# Designing a minibinder for a bacterial DUF503 domain-containing protein

The binder covers a face of this bacterial DUF503 domain-containing protein built mostly from beta strands, where valines, alanines and serines lie alongside tyrosines and glutamates.

Target sequence: MVVGVVVWELHIPGCASLKDKRAVVKSLKDRLHARFNVSAAETAHQDLLQRAELSVAVVATDRRQAQSVLSSADGMVEGRARIIDSYTTFY

Starting binder, with 65 residues and three helices: MSSEEEYARRFVEELAADGGDNDGEVEFLVSVFKALFSAGASLEEAVEKVEEIREALRRRRRRRA

All structures here are computed, and every verdict on binding is a prediction from a modeled interface rather than a measurement. Each mutant is made from the best design so far and compared with it.

## F28R and S31N

Problem: What follows from F28R and S31N in binder helix 2?

Solution: The mutant is a far poorer predicted binder. Binder F28 normally nestles among target V5, S39, A40, A41, T43, S55, V56 and A57, while binder S31 hydrogen-bonds to target S39. The mutant cannot be placed reliably, so its contacts are unknown. Burying a charge in this largely nonpolar patch is probably costly, though S31N may contribute.

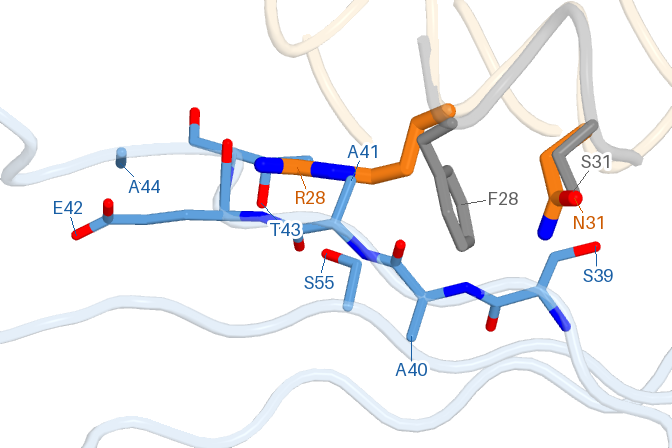
F28R and S31N are overlaid on the earlier pose near target S39, A41 and T43, with old side chains gray, new ones orange and target residues blue. Each close-up shows one of several predicted models, with close polar atoms joined by dashes; the text goes by what most predictions agree on, which may be fewer bonds.

## A56M and A65Q

Problem: How does the binder fare with A56M in helix 3 and A65Q at its tail?

Solution: It becomes a better predicted binder, and both replacements are carried forward. Binder A56 only grazes target Y91, whereas the longer, flexible methionine reaches target V7 and Y87. Neither residue at binder position 65 makes a lasting contact, so added hydrophobic packing is the likelier cause, although it is not tested alone.

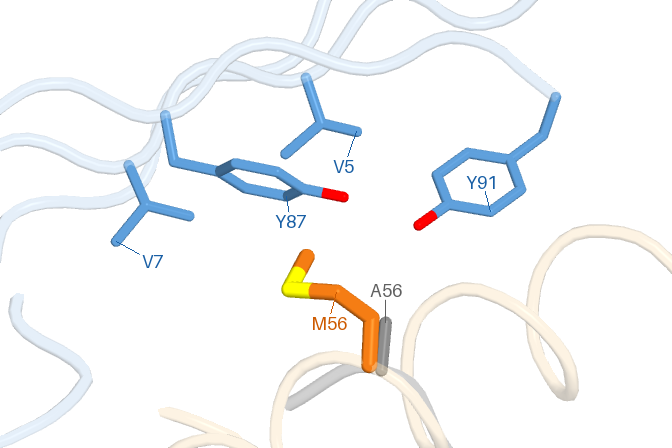
A56M is shown with target V5, V7, Y87 and Y91.

## E45D and E52D

Problem: Does shortening two acidic side chains in helix 3, through E45D and E52D, matter?

Solution: Predicted binding is about the same, and neither is kept. Binder residue 45 still brushes target M1, and residue 52 still rests against target Y91. Binder K49 loses its hydrogen bond and I53 its contact with target V3, at no apparent cost.

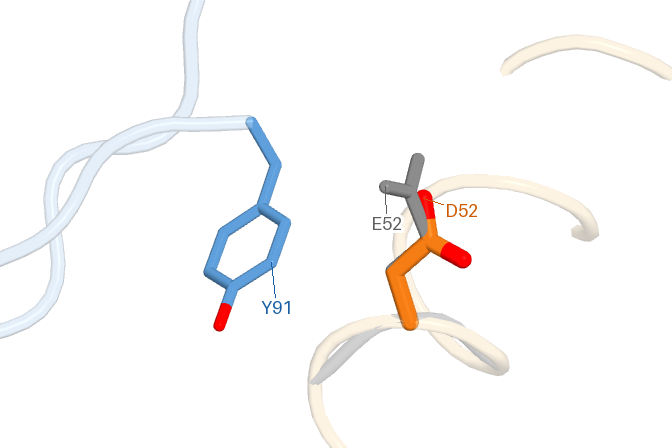
E52D appears beside target Y91.

## D18K and L36M

Problem: What do D18K in a loop and L36M in helix 2 do?

Solution: They give a comparable predicted binder and are not retained. Binder position 18 has no stable contact either way. Binder M36 keeps target V3 and trades V59 for M1, plausibly an even hydrophobic exchange, though binder A39 and I53 each lose a contact.

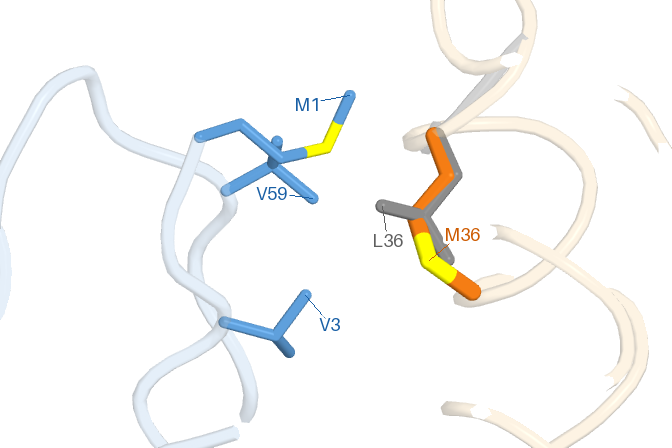
L36M is drawn with target M1, V3 and V59.

## E52D and L57F

Problem: How do E52D and L57F, both in helix 3, affect the design?

Solution: Predicted binding changes little, so the best design so far stands. Binder D52 stays on target Y91, and F57 presses against target T43 and S55, which leucine only skims. Losing binder S31's backbone hydrogen bond and an I53 contact may offset that gain.

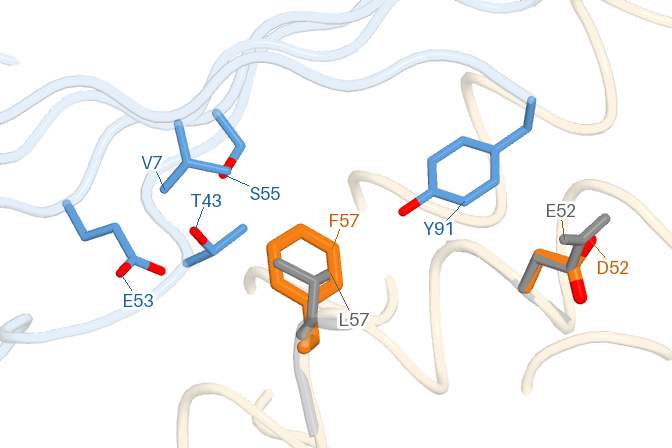
L57F and E52D appear with target T43, S55 and Y91.

## F37W and E52D

Problem: What if E52D accompanies F37W in helix 2?

Solution: The result is a similar predicted binder, which is set aside. Neither ring at binder position 37 engages the target steadily, and D52 preserves the packing on target Y91.

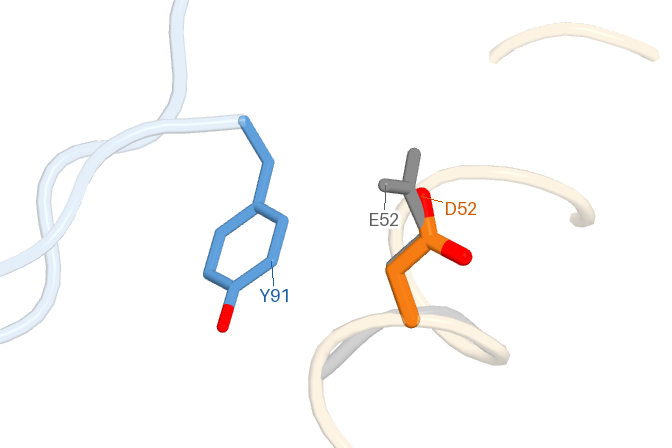
E52D is shown next to target Y91.

## E52A and R60Y

Problem: What comes of E52A and R60Y in helix 3?

Solution: This is a poorer predicted binder. Binder A52 still meets target Y91. Binder R60 lies against target V7 and forms salt bridges with target E9 and E53. Tyrosine contacts target V7, E53 and Y87 and hydrogen-bonds to E9, but has no positive charge. The lost salt bridges probably outweigh the extra packing.

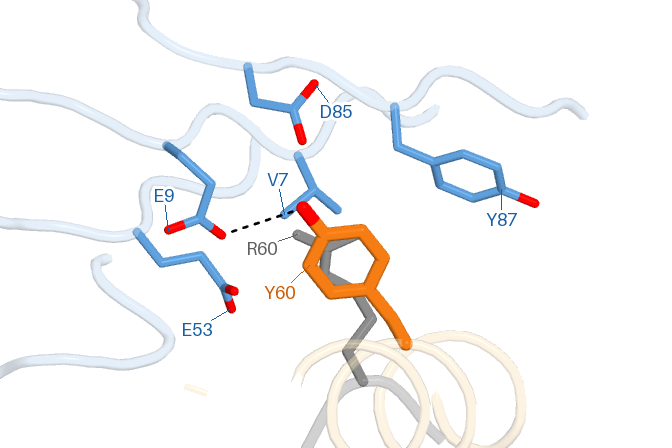
R60Y is drawn among target V7, E9, E53 and Y87.

## M56W and R64W

Problem: How does helix 3 fare with two tryptophans, M56W and R64W?

Solution: A poorer predicted binder results. Binder W56 keeps methionine's partners and adds target V5, T88, T89 and Y91. Binder W64, however, gives up arginine's salt bridge to target E53 and scarcely reaches Y87. Lost charge pairing may again dominate, though the bulk of W56 could also hurt.

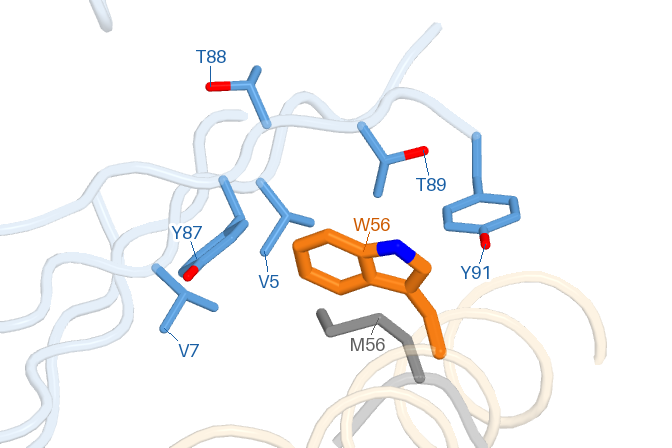
M56W appears with target V5, V7, Y87, T89 and Y91.

## G40L and K49W

Problem: What is the effect of G40L in a loop with K49W in helix 3?

Solution: The pair makes a poorer predicted binder. Binder L40 gains packing on target M1. Binder W49 moves onto target M1 and V3, abandoning lysine's packing on target Y91 and its hydrogen bond to that backbone. The contacts do not clearly explain the decline; the loop may need glycine's backbone freedom.

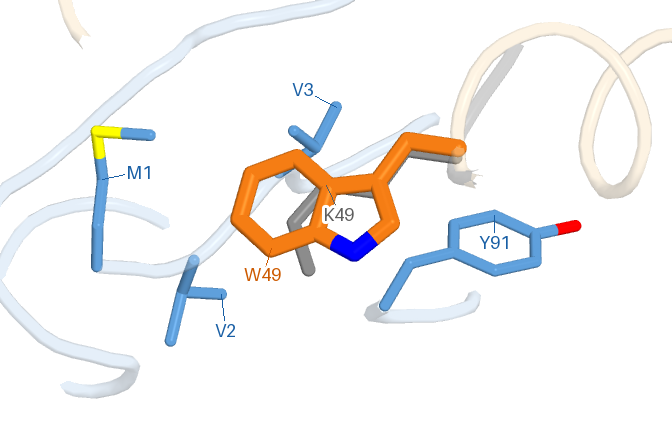
K49W is shown with target M1, V3 and Y91.

## L36M and A41V

Problem: Does L36M in helix 2, combined with A41V in the following loop, make a difference?

Solution: Predicted binding stays about level, and neither is adopted. Binder M36 holds target V3 but loses V59, while binder V41 covers target M1 as alanine does. This nonpolar patch seems to tolerate modest reshaping.

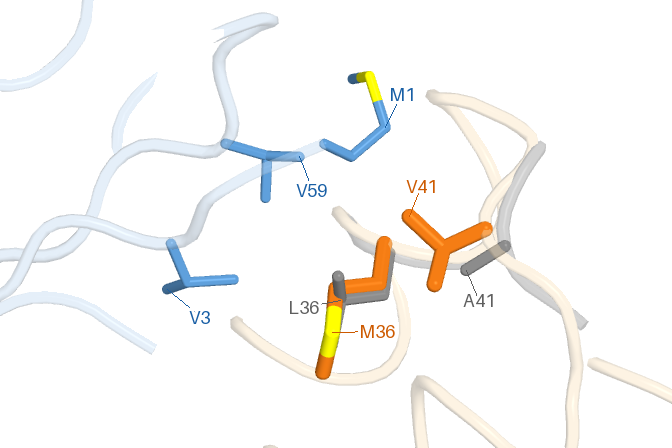
L36M and A41V are drawn with target M1, V3 and V59.

## K49T and E52D

Problem: What happens with K49T and E52D in helix 3?

Solution: The mutant is a roughly equivalent predicted binder and is not kept. Binder T49 touches target V3 and Y91, and binder D52 remains on that tyrosine. Lysine's hydrogen bond disappears, suggesting that it is dispensable.

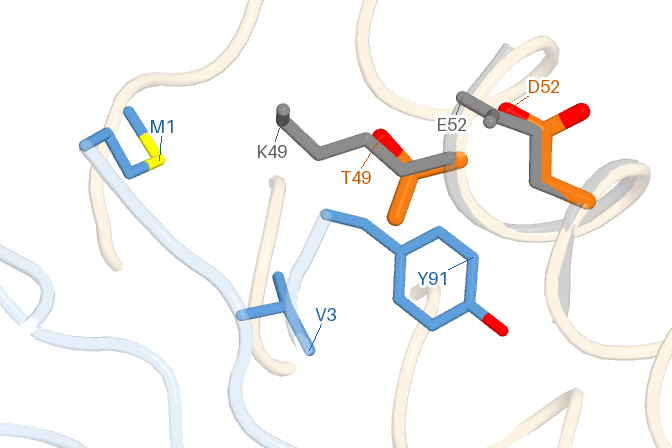
K49T and E52D appear near target M1, V3 and Y91.

## G24H and V32T

Problem: How does the design respond to G24H and V32T in helix 2?

Solution: It is a poorer predicted binder. Both original residues make only glancing contacts. Binder H24 now leans on target Q46, and binder T32 makes a backbone hydrogen bond to target S39. However, binder N22 loses its hydrogen bonds to target T43 and Q46, and binder F28 loses target V5. A side chain in place of glycine may push these neighbors out of position.

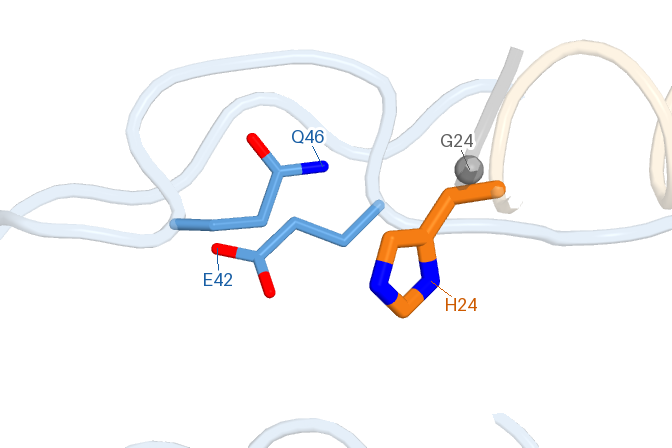
G24H is shown beside target E42 and Q46.

## V32I and K49A

Problem: Where do V32I in helix 2 and K49A in helix 3 leave the design?

Solution: Predicted binding is essentially unchanged, and neither is carried forward. Binder I32 gains packing on target A57, while binder A49 lets go of target Y91 and binder S31 loses its backbone hydrogen bond. These effects may be small or may cancel.

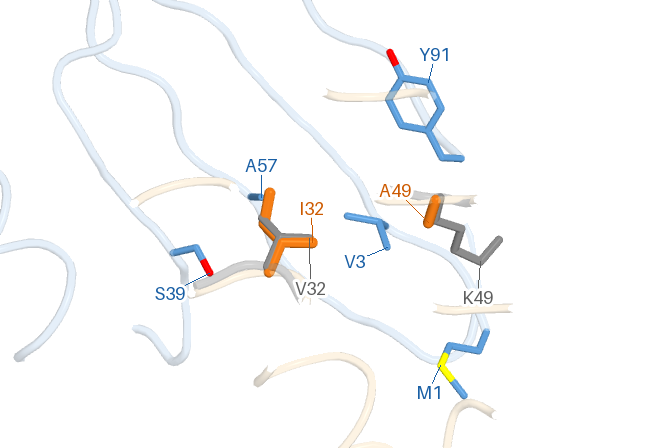
V32I and K49A are drawn with target V3, S39, A57 and Y91.

## E25D and E45R

Problem: What results from E25D in helix 2 and E45R in helix 3?

Solution: They yield a poorer predicted binder. Binder E25 lies against target T43, which the shorter aspartate hardly reaches, and binder S31 loses its backbone hydrogen bond. Binder residue 45 only brushes target M1 either way. Reduced packing or the charge reversal could be responsible, despite new contacts from binder R61 and R64.

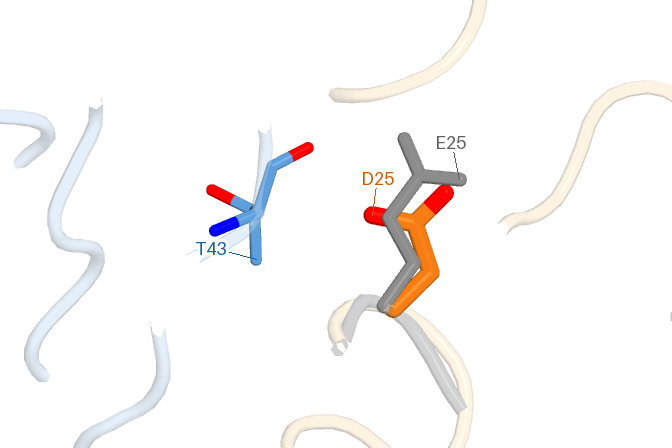
E25D appears next to target T43.

## E45K and R64K

Problem: How do two lysines in helix 3, E45K and R64K, perform?

Solution: The mutant is a poorer predicted binder. Binder residue 45 loses its faint contact with target M1, and binder K64 pairs with target E9 instead of E53. Arginine's reach and forked tip may matter beyond its charge, but the reversal at binder position 45 is another possible cause.

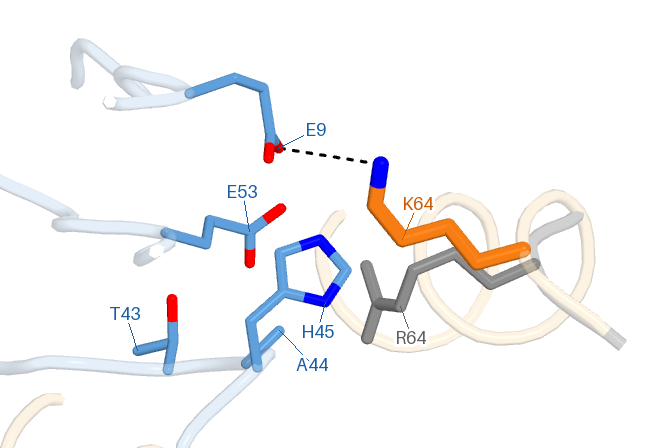
R64K is shown with target E9, H45 and E53.

## G24S and R60Y

Problem: What does G24S in helix 2 do alongside R60Y in helix 3?

Solution: Together they make a far poorer predicted binder. Binder Y60 again forfeits both salt bridges. Binder S24 hydrogen-bonds to the backbone of target E42, but binder N22 loses target Q46, and binder F28 loses target V5 and T43. The resemblance to the G24H mutant suggests that even a small side chain crowds this spot.

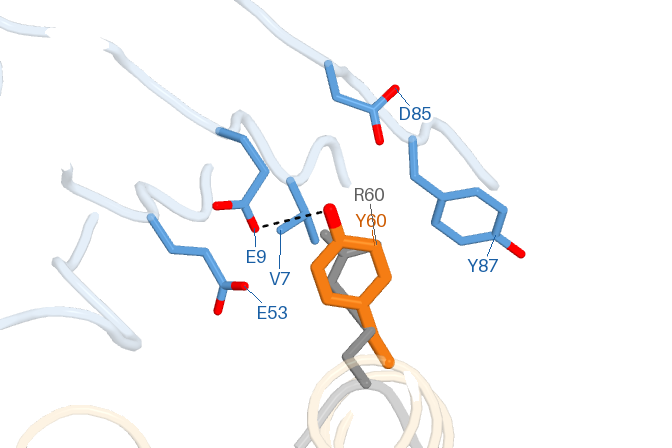
R60Y appears among target V7, E9, E53 and Y87.

## N22R and L57N

Problem: What follows from N22R in a loop and L57N in helix 3?

Solution: A far poorer predicted binder emerges. Binder N22 hydrogen-bonds to target Q46 and the T43 backbone, whereas arginine finds no lasting partner. Binder residue 57, now polar, grazes target V7 instead of T43 and S55. Binder R61 gains polar contacts, but E25, I53 and M56 each lose packing, suggesting a wider disturbance of the fit.

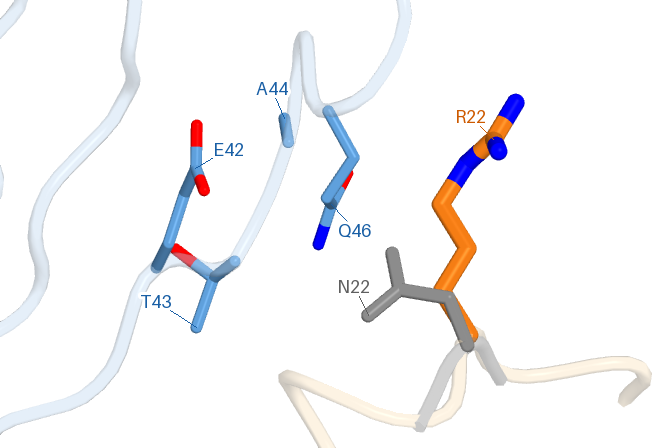
N22R is drawn with target E42, T43, A44 and Q46.

## L15I and V26K

Problem: How does the binder fare with L15I in helix 1 and V26K in helix 2?

Solution: It is a better predicted binder, and both replacements are carried forward. Neither position contacts the target steadily before or after, so direct contacts do not explain the gain. An effect on how the binder's helices sit together is possible.

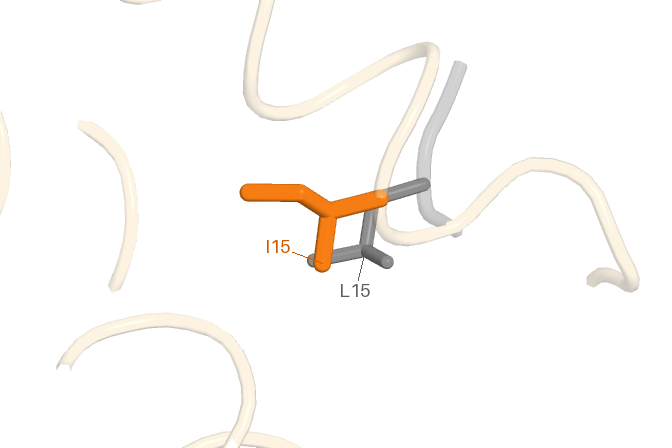
L15I is shown with no target residue close enough to draw.

## F37W and L57F

Problem: What happens when F37W in helix 2 joins L57F in helix 3?

Solution: The combination is a poorer predicted binder, although each appears earlier in a neutral pair. Binder residue 37 still lacks a stable contact, and F57 adds target S55 to leucine's contact with T43. Binder L36 gains target M1, while binder S31 loses its backbone hydrogen bond. Neutral mutants lose that bond too, so the cause is unclear.

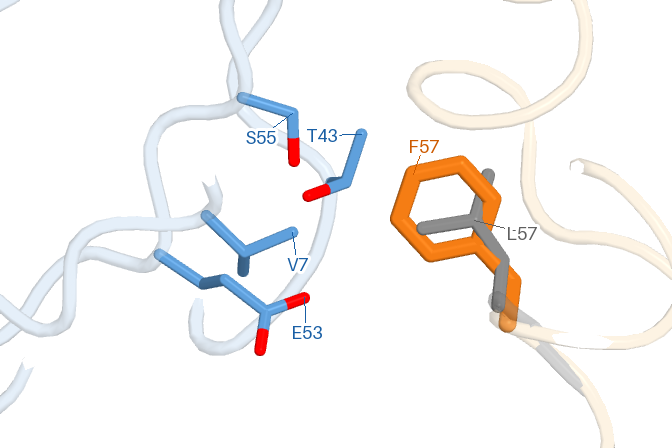
L57F appears with target V7, T43, E53 and S55.

## The resulting design

The overall best design carries L15I, V26K, A56M and A65Q. It is a far better predicted binder than the start, with a confidently modeled interface.

Final sequence: MSSEEEYARRFVEEIAADGGDNDGEKEFLVSVFKALFSAGASLEEAVEKVEEIREMLRRRRRRRQ

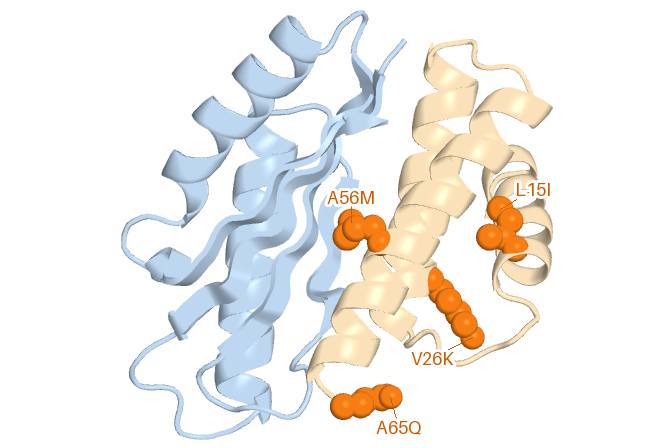
The whole final complex shows the target in pale blue, the binder in pale orange and side chains that differ from the start as orange spheres.

## What this target wants from a binder

The predictions favor a hydrophobic center with specific polar contacts around it. Binder F28 supplies an aromatic ring for the patch around target V5 and A57, and binder M56 a flexible nonpolar chain for target V7 and Y87. Binder L36, A39, A41 and I53 extend the packing across target M1, V3, V59 and Y91.

Around this center, the favored design pairs binder arginines 60 and 64 with the acidic patch of target E9 and E53. It uses binder N22 and S31 for hydrogen bonds, binder E25 to reach target T43, and binder E27 for a salt bridge to target K29. Binder positions 36, 41, 49 and 52 appear to allow modest variation.

Because the replacements come in pairs, individual causes remain inferences. Still, the predictions argue against putting a charge at binder position 28, reversing the charge at 45, replacing N22 or the glycines at 24 and 40, and trading salt bridges for aromatic bulk.